# Mutating a minibinder along a sheet edge of PurS

An exposed β-strand offers backbone hydrogen bonds to almost any strand that lines up with it, so a binder must draw its specificity from side chains. On PurS, a subunit of phosphoribosylformylglycinamidine synthase, here from Actinomycetota, that meant accommodating both charged and nonpolar groups on the sheet and an adjoining helix.

Target: MTFDFRVSIERKPGLSDPEGTTTRKALTDLGFDGVHSVAFGRIIAISVEAADEASARDEVAAMCDKLLANPVMETYTIEPAT

Starting 67-residue minibinder: SRRIYEYEARLDLKDGRRRRYTFAVIYDDDGNVRVRPLGKYDDPEARALFAAVAEIYREMAEARARQ

Backbone model:
Amino acid sequence: MTFDFRVSIERKPGLSDPEGTTTRKALTDLGFDGVHSVAFGRIIAISVEAADEASARDEVAAMCDKLLANPVMETYTIEPAT
Amino acid sequence: SRRIYEYEARLDLKDGRRRRYTFAVIYDDDGNVRVRPLGKYDDPEARALFAAVAEIYREMAEARARQ
Repeated sequence: MTFDFRVSIERKPGLSDPEGTTTRKALTDLGFDGVHSVAFGRIIAISVEAADEASARDEVAAMCDKLLANPVMETYTIEPAT
Repeated sequence: SRRIYEYEARLDLKDGRRRRYTFAVIYDDDGNVRVRPLGKYDDPEARALFAAVAEIYREMAEARARQ
């Protein structure tokens, strides 16, 4: 069976995020002074063939651990795409 | 050929509220960048965020091309 996932990957809390810093500054310059921080994450759509959803999720987690996410700098969340 | 990437921005507001915005960044063959929200966002922060995002990702694409 094919299982579709949406993987969100973002930097760990407390680490520098240049795009987030630039965006927060831009929002402040536009008058949105109530924004404390901005963080960006990337989203990767992955389809996996597996026997069941739990097995598919485990395979996607392994992909994140080994390749898709930087384990020093990033965290990830795996959600069903539908 | 168009390339479409999905991103999520998390805004932490000073009053303790958190807002999440999911959007697509669309690159066309001419190097143009468009941002498409992937949800219903009607707050003023959303409009400002998506304008800033379009500029940030355009600058990143131009910087990469210069290398």

Every structure and binding outcome here was computed, and nothing was measured. Each mutant was compared with the parent, the best design up to that point. Residues belong to the binder unless marked as the target's.

## Mutant 1

Asparagine in place of Glu8 left the predicted chance of binding about the same. This first-strand position traded a salt bridge with target Arg6 for a hydrogen bond to target Glu10, keeping its backbone bond to target Gly41.

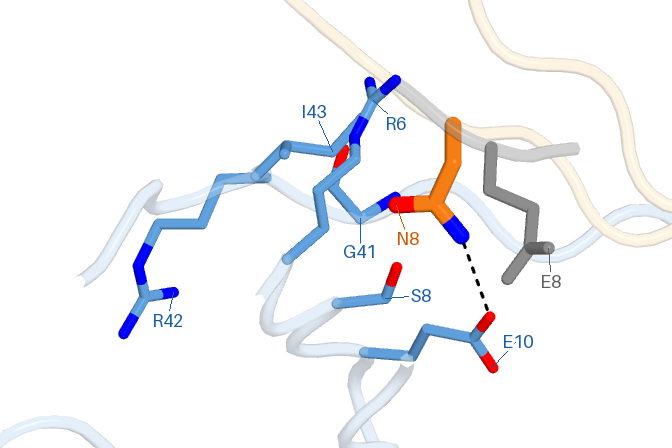
Asparagine (orange) in place of Glu8 (gray), with target residues including Arg6, Glu10 and Gly41 in blue. Here and below, any dashes link polar atoms that lie close in one sampled model; only those that persist from model to model count as bonds in the text.

## Mutant 2

With aspartate in place of Glu8, the model found binding about as likely. The shorter acid lost the salt bridge but still paired with target Gly41 and touched target Ile43, suggesting the bridge was dispensable.

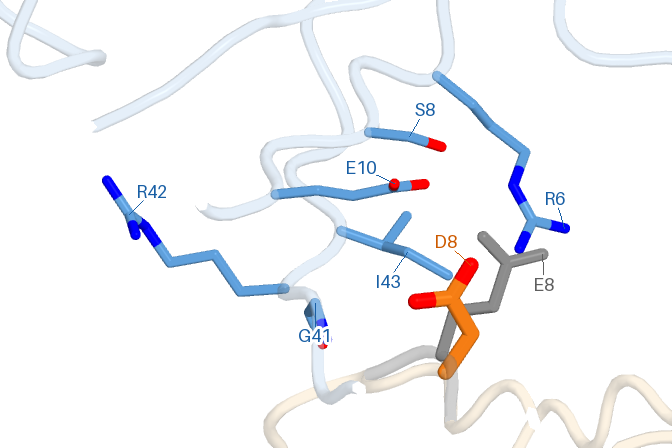
Aspartate in place of Glu8, near target Arg6, Gly41 and Ile43.

## Mutant 3

Proline in place of Leu13 made binding less likely, by the model. Leucine had rested against target Val35 at the first strand's end, and the mutant could not be placed reliably. Proline lacks both leucine's reach and a backbone NH, and either may have mattered.

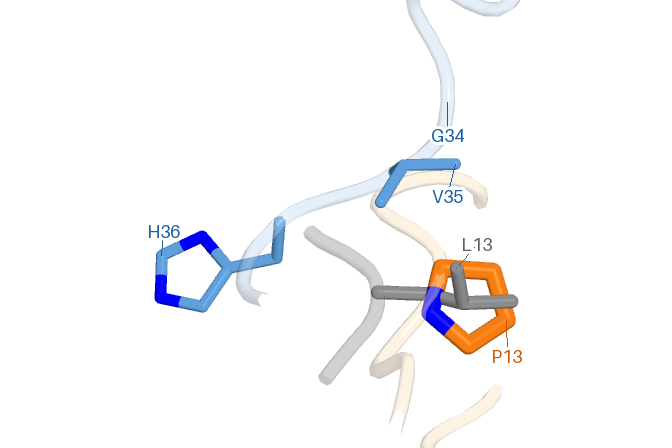
Proline in place of Leu13, near target Val35.

## Mutant 4

Phenylalanine in place of Tyr7 made little predicted difference. The first-strand tyrosine had lain against target Arg42, whereas phenylalanine only grazed target Phe40, Gly41 and Ile43. The hydroxyl apparently contributed little.

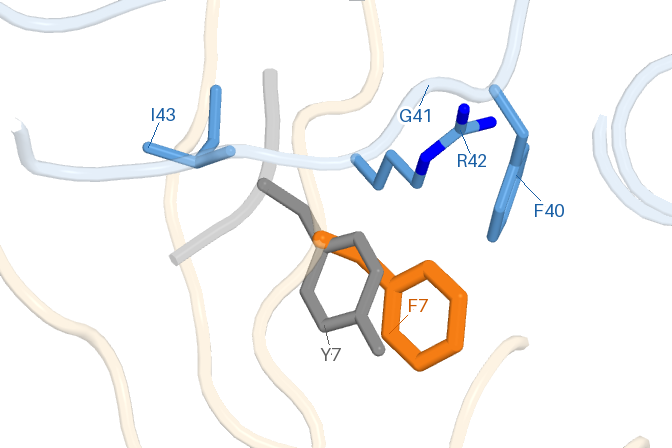
Phenylalanine in place of Tyr7, near target Phe40 and Arg42.

## Mutant 5

Methionine in place of Ala9, with alanine in place of Ile56, was modelled as about equally likely to bind. On the first strand, methionine added target Val38 to alanine's contact with target Phe40. On the helix, the smaller residue 56 gave up its packing against target Thr22 and Thr23. A gain and a loss may have cancelled.

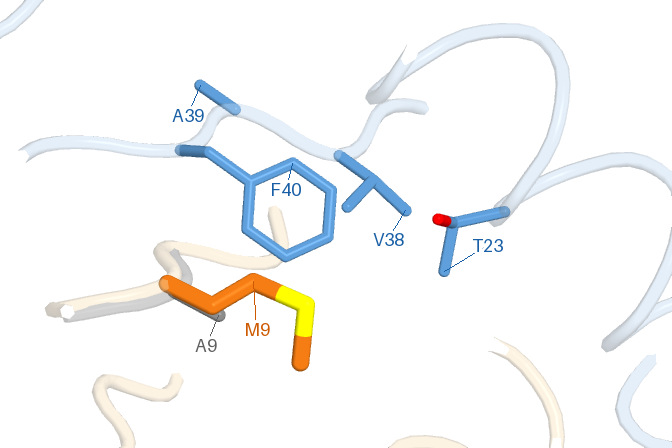
Methionine in place of Ala9, near target Val38 and Phe40.

## Mutant 6

Arginine in place of Phe23 and glutamate in place of Val53 made predicted binding far less likely. The original residues, on the second strand and helix respectively, had both contacted target Phe40. No dependable complex emerged, plausibly because burying charge beside that ring is costly, though neither mutation was tested alone.

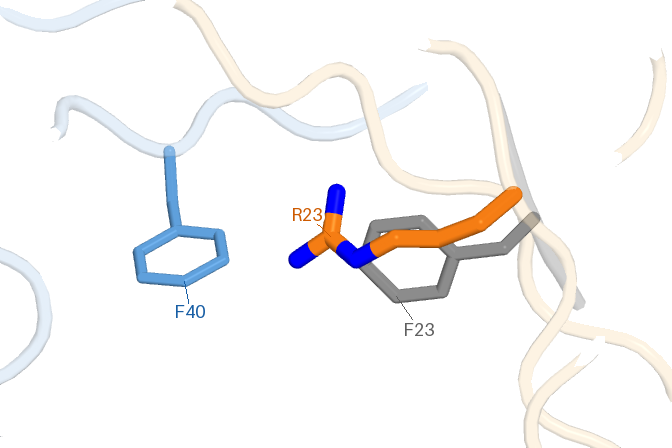
Arginine in place of Phe23, near target Phe40.

## Mutant 7

Glutamine in place of Glu8 left the model's verdict essentially unchanged. The amide retained the contacts with target Gly41 and Ile43 without the salt bridge, again suggesting that this position needed no charge.

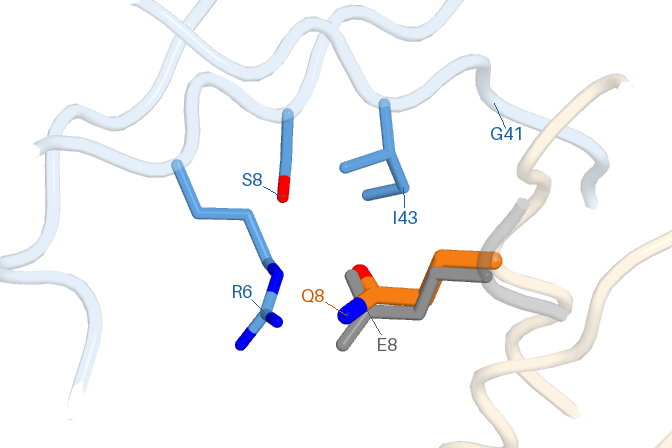
Glutamine in place of Glu8, near target Arg6 and Ile43.

## Mutant 8

Leucine in place of Ile56 was more likely to bind, by the model, and became the parent. Its packing on the target helix shifted from Thr22 and Thr23 to Glu19 and Thr22. Leucine generally suits helices better than β-branched isoleucine, which may have helped; the contacts alone did not explain the gain.

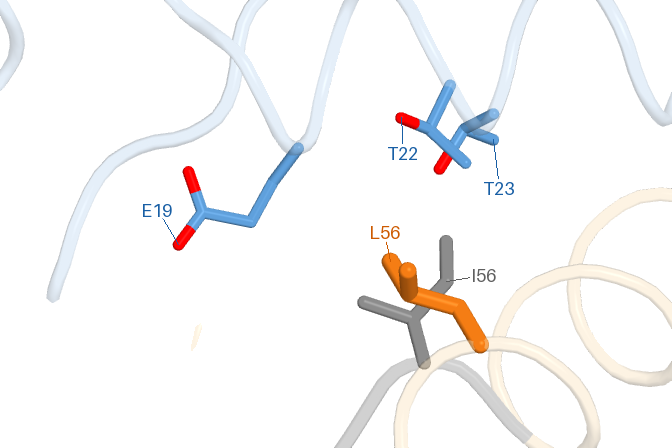
Leucine in place of Ile56, near target Glu19, Thr22 and Thr23.

## Mutant 9

Methionine in place of Ala9, now with asparagine in place of Ala48, lowered the predicted likelihood of binding. Methionine again reached target Val38, while helix residue 48 stayed against target Phe32. A polar amide may suit that ring poorly, but the two mutations were not separated.

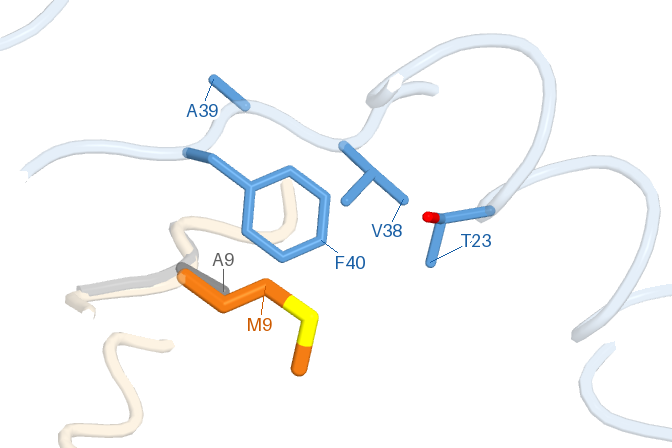
Methionine in place of Ala9, near target Val38 and Phe40.

## Mutant 10

With valine in place of Leu13, binding became far less likely in the model, which found no convincing arrangement. Valine is nonpolar and favors strands, so the contact with target Val35 probably depended on leucine's length and shape.

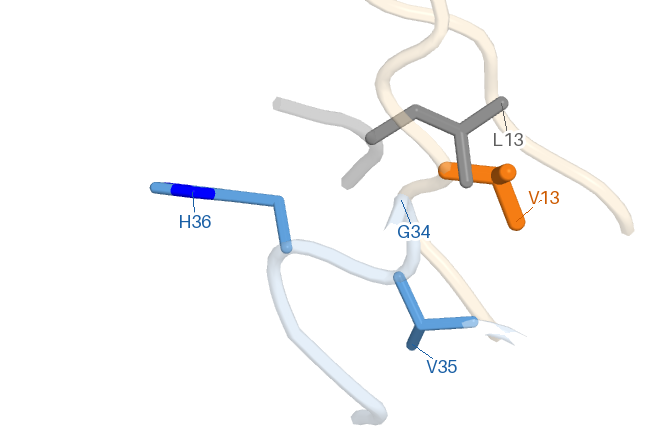
Valine in place of Leu13, near target Val35.

## Mutant 11

Proline in place of Tyr7 was predicted to be less likely to bind. Contact with target Arg42 disappeared, and neighboring Glu6 lost its backbone bond to target Ile43. Since phenylalanine had been tolerated, proline's distortion of the strand seemed the likelier cause.

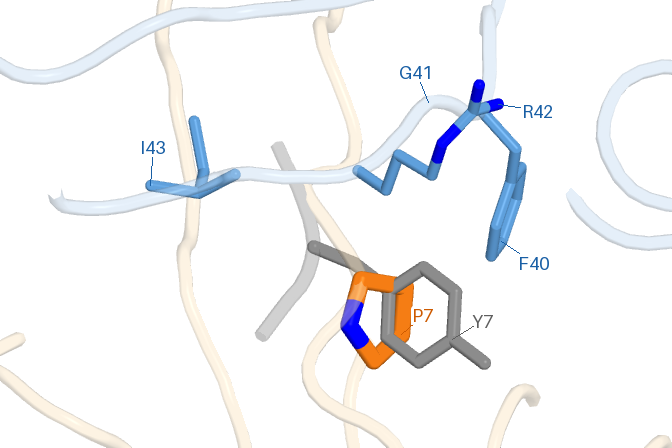
Proline in place of Tyr7, near target Arg42 and Ile43.

## Mutant 12

Isoleucine in place of Arg20 and tyrosine in place of Leu49 reduced the modelled chance of binding. Second-strand residue 20 had no stable target contact before or after. On the helix, tyrosine kept leucine's contact with target Leu27 and added target Thr23. These contacts did not explain the decline.

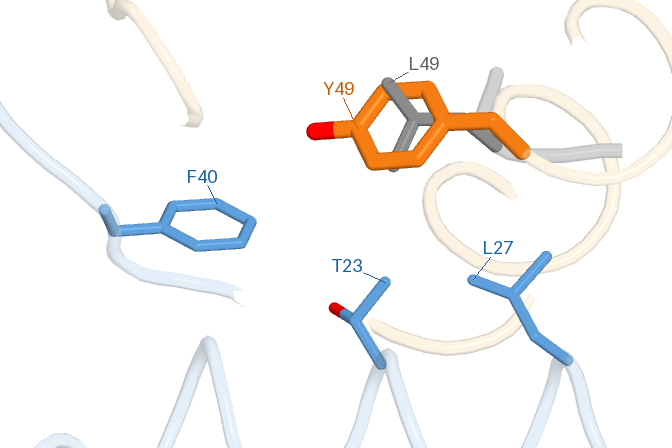
Tyrosine in place of Leu49, near target Thr23 and Leu27.

## Mutant 13

Isoleucine in place of Glu8, with glutamine in place of Asp12, left binding about as likely, by the model. Isoleucine added packing on target Glu10 and Gly41. Farther along the strand, glutamine kept the backbone bonds to target His36 and Ser37, but exchanged a side-chain bond to that serine for packing on the histidine.

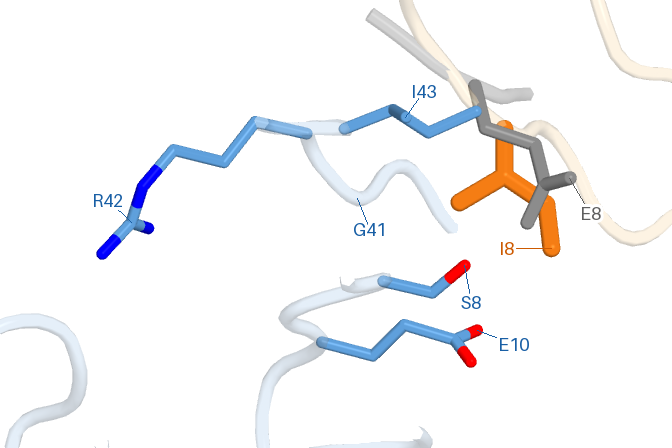
Isoleucine in place of Glu8, near target Glu10, Gly41 and Ile43.

## Mutant 14

Proline in place of Leu13, with phenylalanine in place of Thr22, made binding far less likely in the prediction. No trustworthy complex formed. Second-strand Thr22 had only brushed target Arg6, while proline, which removed the leucine beside target Val35, had already been unfavorable alone.

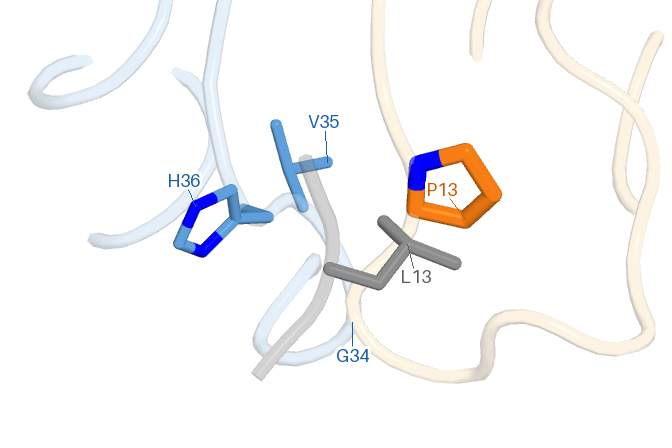
Proline in place of Leu13, near target Val35.

## Mutant 15

Isoleucine in place of Glu8, by itself, raised the predicted likelihood of binding and was carried forward. Previously packed only on target Ile43, the position now also covered target Ser8, Glu10 and Gly41, and Arg20 gained a salt bridge to target Glu10. A nonpolar, strand-favoring residue seemed to fit better than the polar ones. Gln12 had probably masked this benefit in mutant 13.

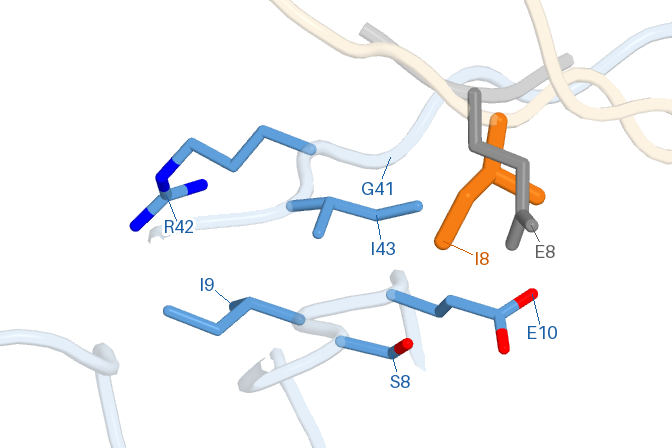
Isoleucine in place of Glu8, near target Ser8, Glu10 and Ile43.

## Mutant 16

Tyrosine in place of Lys14 was far less likely to bind, according to the model, which could not dock it with confidence. This loop lysine had lain along target Asp33 through His36, hydrogen-bonding to the backbone of target Asp33 and Gly34. A rigid, neutral ring presumably could not imitate its flexible, amine-tipped chain.

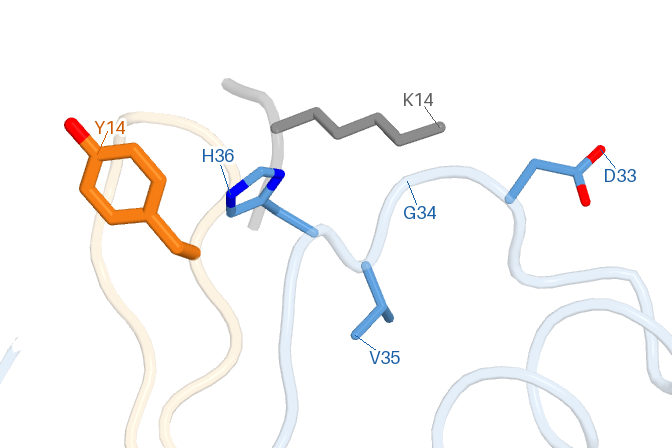
Tyrosine in place of Lys14, laid onto the parent's pose near target Asp33 through His36.

## Mutant 17

Glycine in place of Ala48 had little effect on predicted binding. Packing on target Phe32 faded to glancing contact, so the methyl group appeared to matter little.

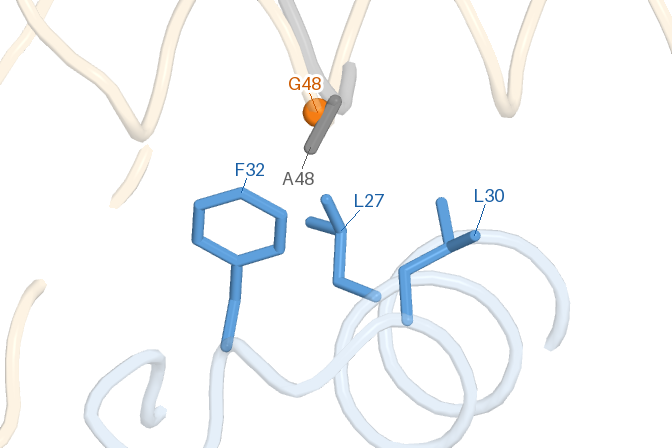
Glycine in place of Ala48, near target Leu27, Leu30 and Phe32.

## Mutant 18

Arginine in place of Tyr7 and threonine in place of Asp12 made binding more likely, by the model, and both were kept. Arginine still lay against target Arg42. Threonine preserved the backbone pairing with target His36 and Ser37 without aspartate's side-chain bond, and Arg20 gained a hydrogen bond to target Ser8. Threonine's preference for strands may have helped, but neither mutation could be credited alone.

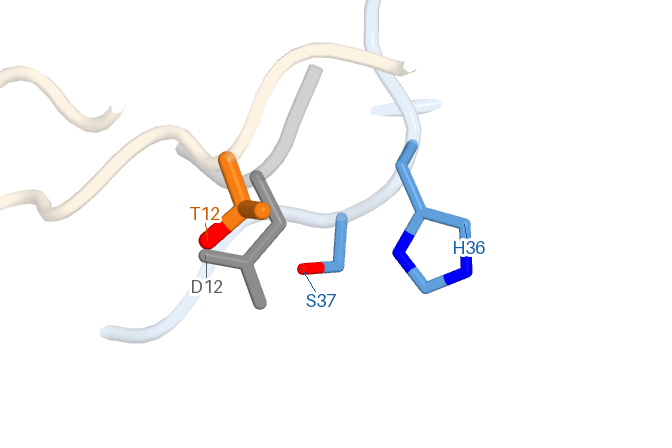
Threonine in place of Asp12, near target His36 and Ser37.

## Mutant 19

Leucine in place of Glu6 lowered the computed chance of binding. In this parent, the first-strand glutamate formed a salt bridge with target Arg6. Leucine kept the backbone bond to target Ile43 and packed against it, but that apparently did not repay the lost charge pair.

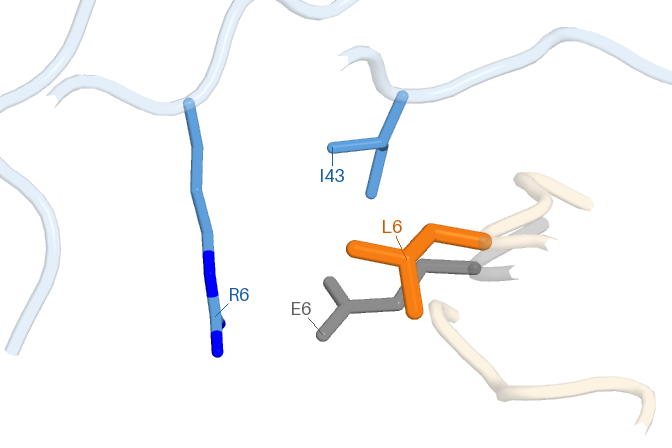
Leucine in place of Glu6, near target Arg6 and Ile43.

## What the target wants

Mutant 18 was the best overall, carrying Arg7, Ile8, Thr12 and Leu56. It had a confidently modelled interface and was predicted to be far more likely to bind than the starting design.

Final sequence: SRRIYERIARLTLKDGRRRRYTFAVIYDDDGNVRVRPLGKYDDPEARALFAAVAELYREMAEARARQ

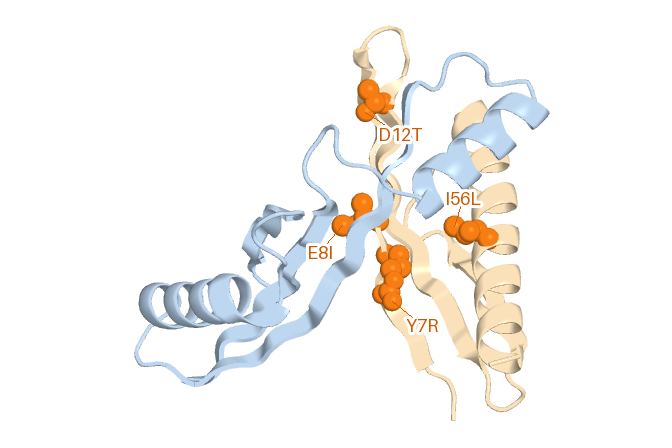
The final complex, with the target pale blue, the binder pale orange and the side chains that differ from the start as orange spheres.

The predictions favored an unbroken strand, from Glu6 to Lys14, paired with the target backbone from Gly34 to Ile43. Along it they preferred an acid at 6 for target Arg6, isoleucine at 8 across the sheet face, leucine at 13 against target Val35, and lysine at 14 along the target loop. Arg7 and Thr12 were favored as a pair, and Arg10 and Arg20 both ended in salt bridges with target Glu10.

Around target Phe40, the model favored nonpolar residues: Ala9, Phe23, Val53 and Leu56, the last also reaching target Glu19. Position 48 accepted alanine or glycine beside target Phe32. The predictions argued against proline in the pairing strand, a shorter side chain at 13, tyrosine at 14, and introducing charges at 23 and 53 together.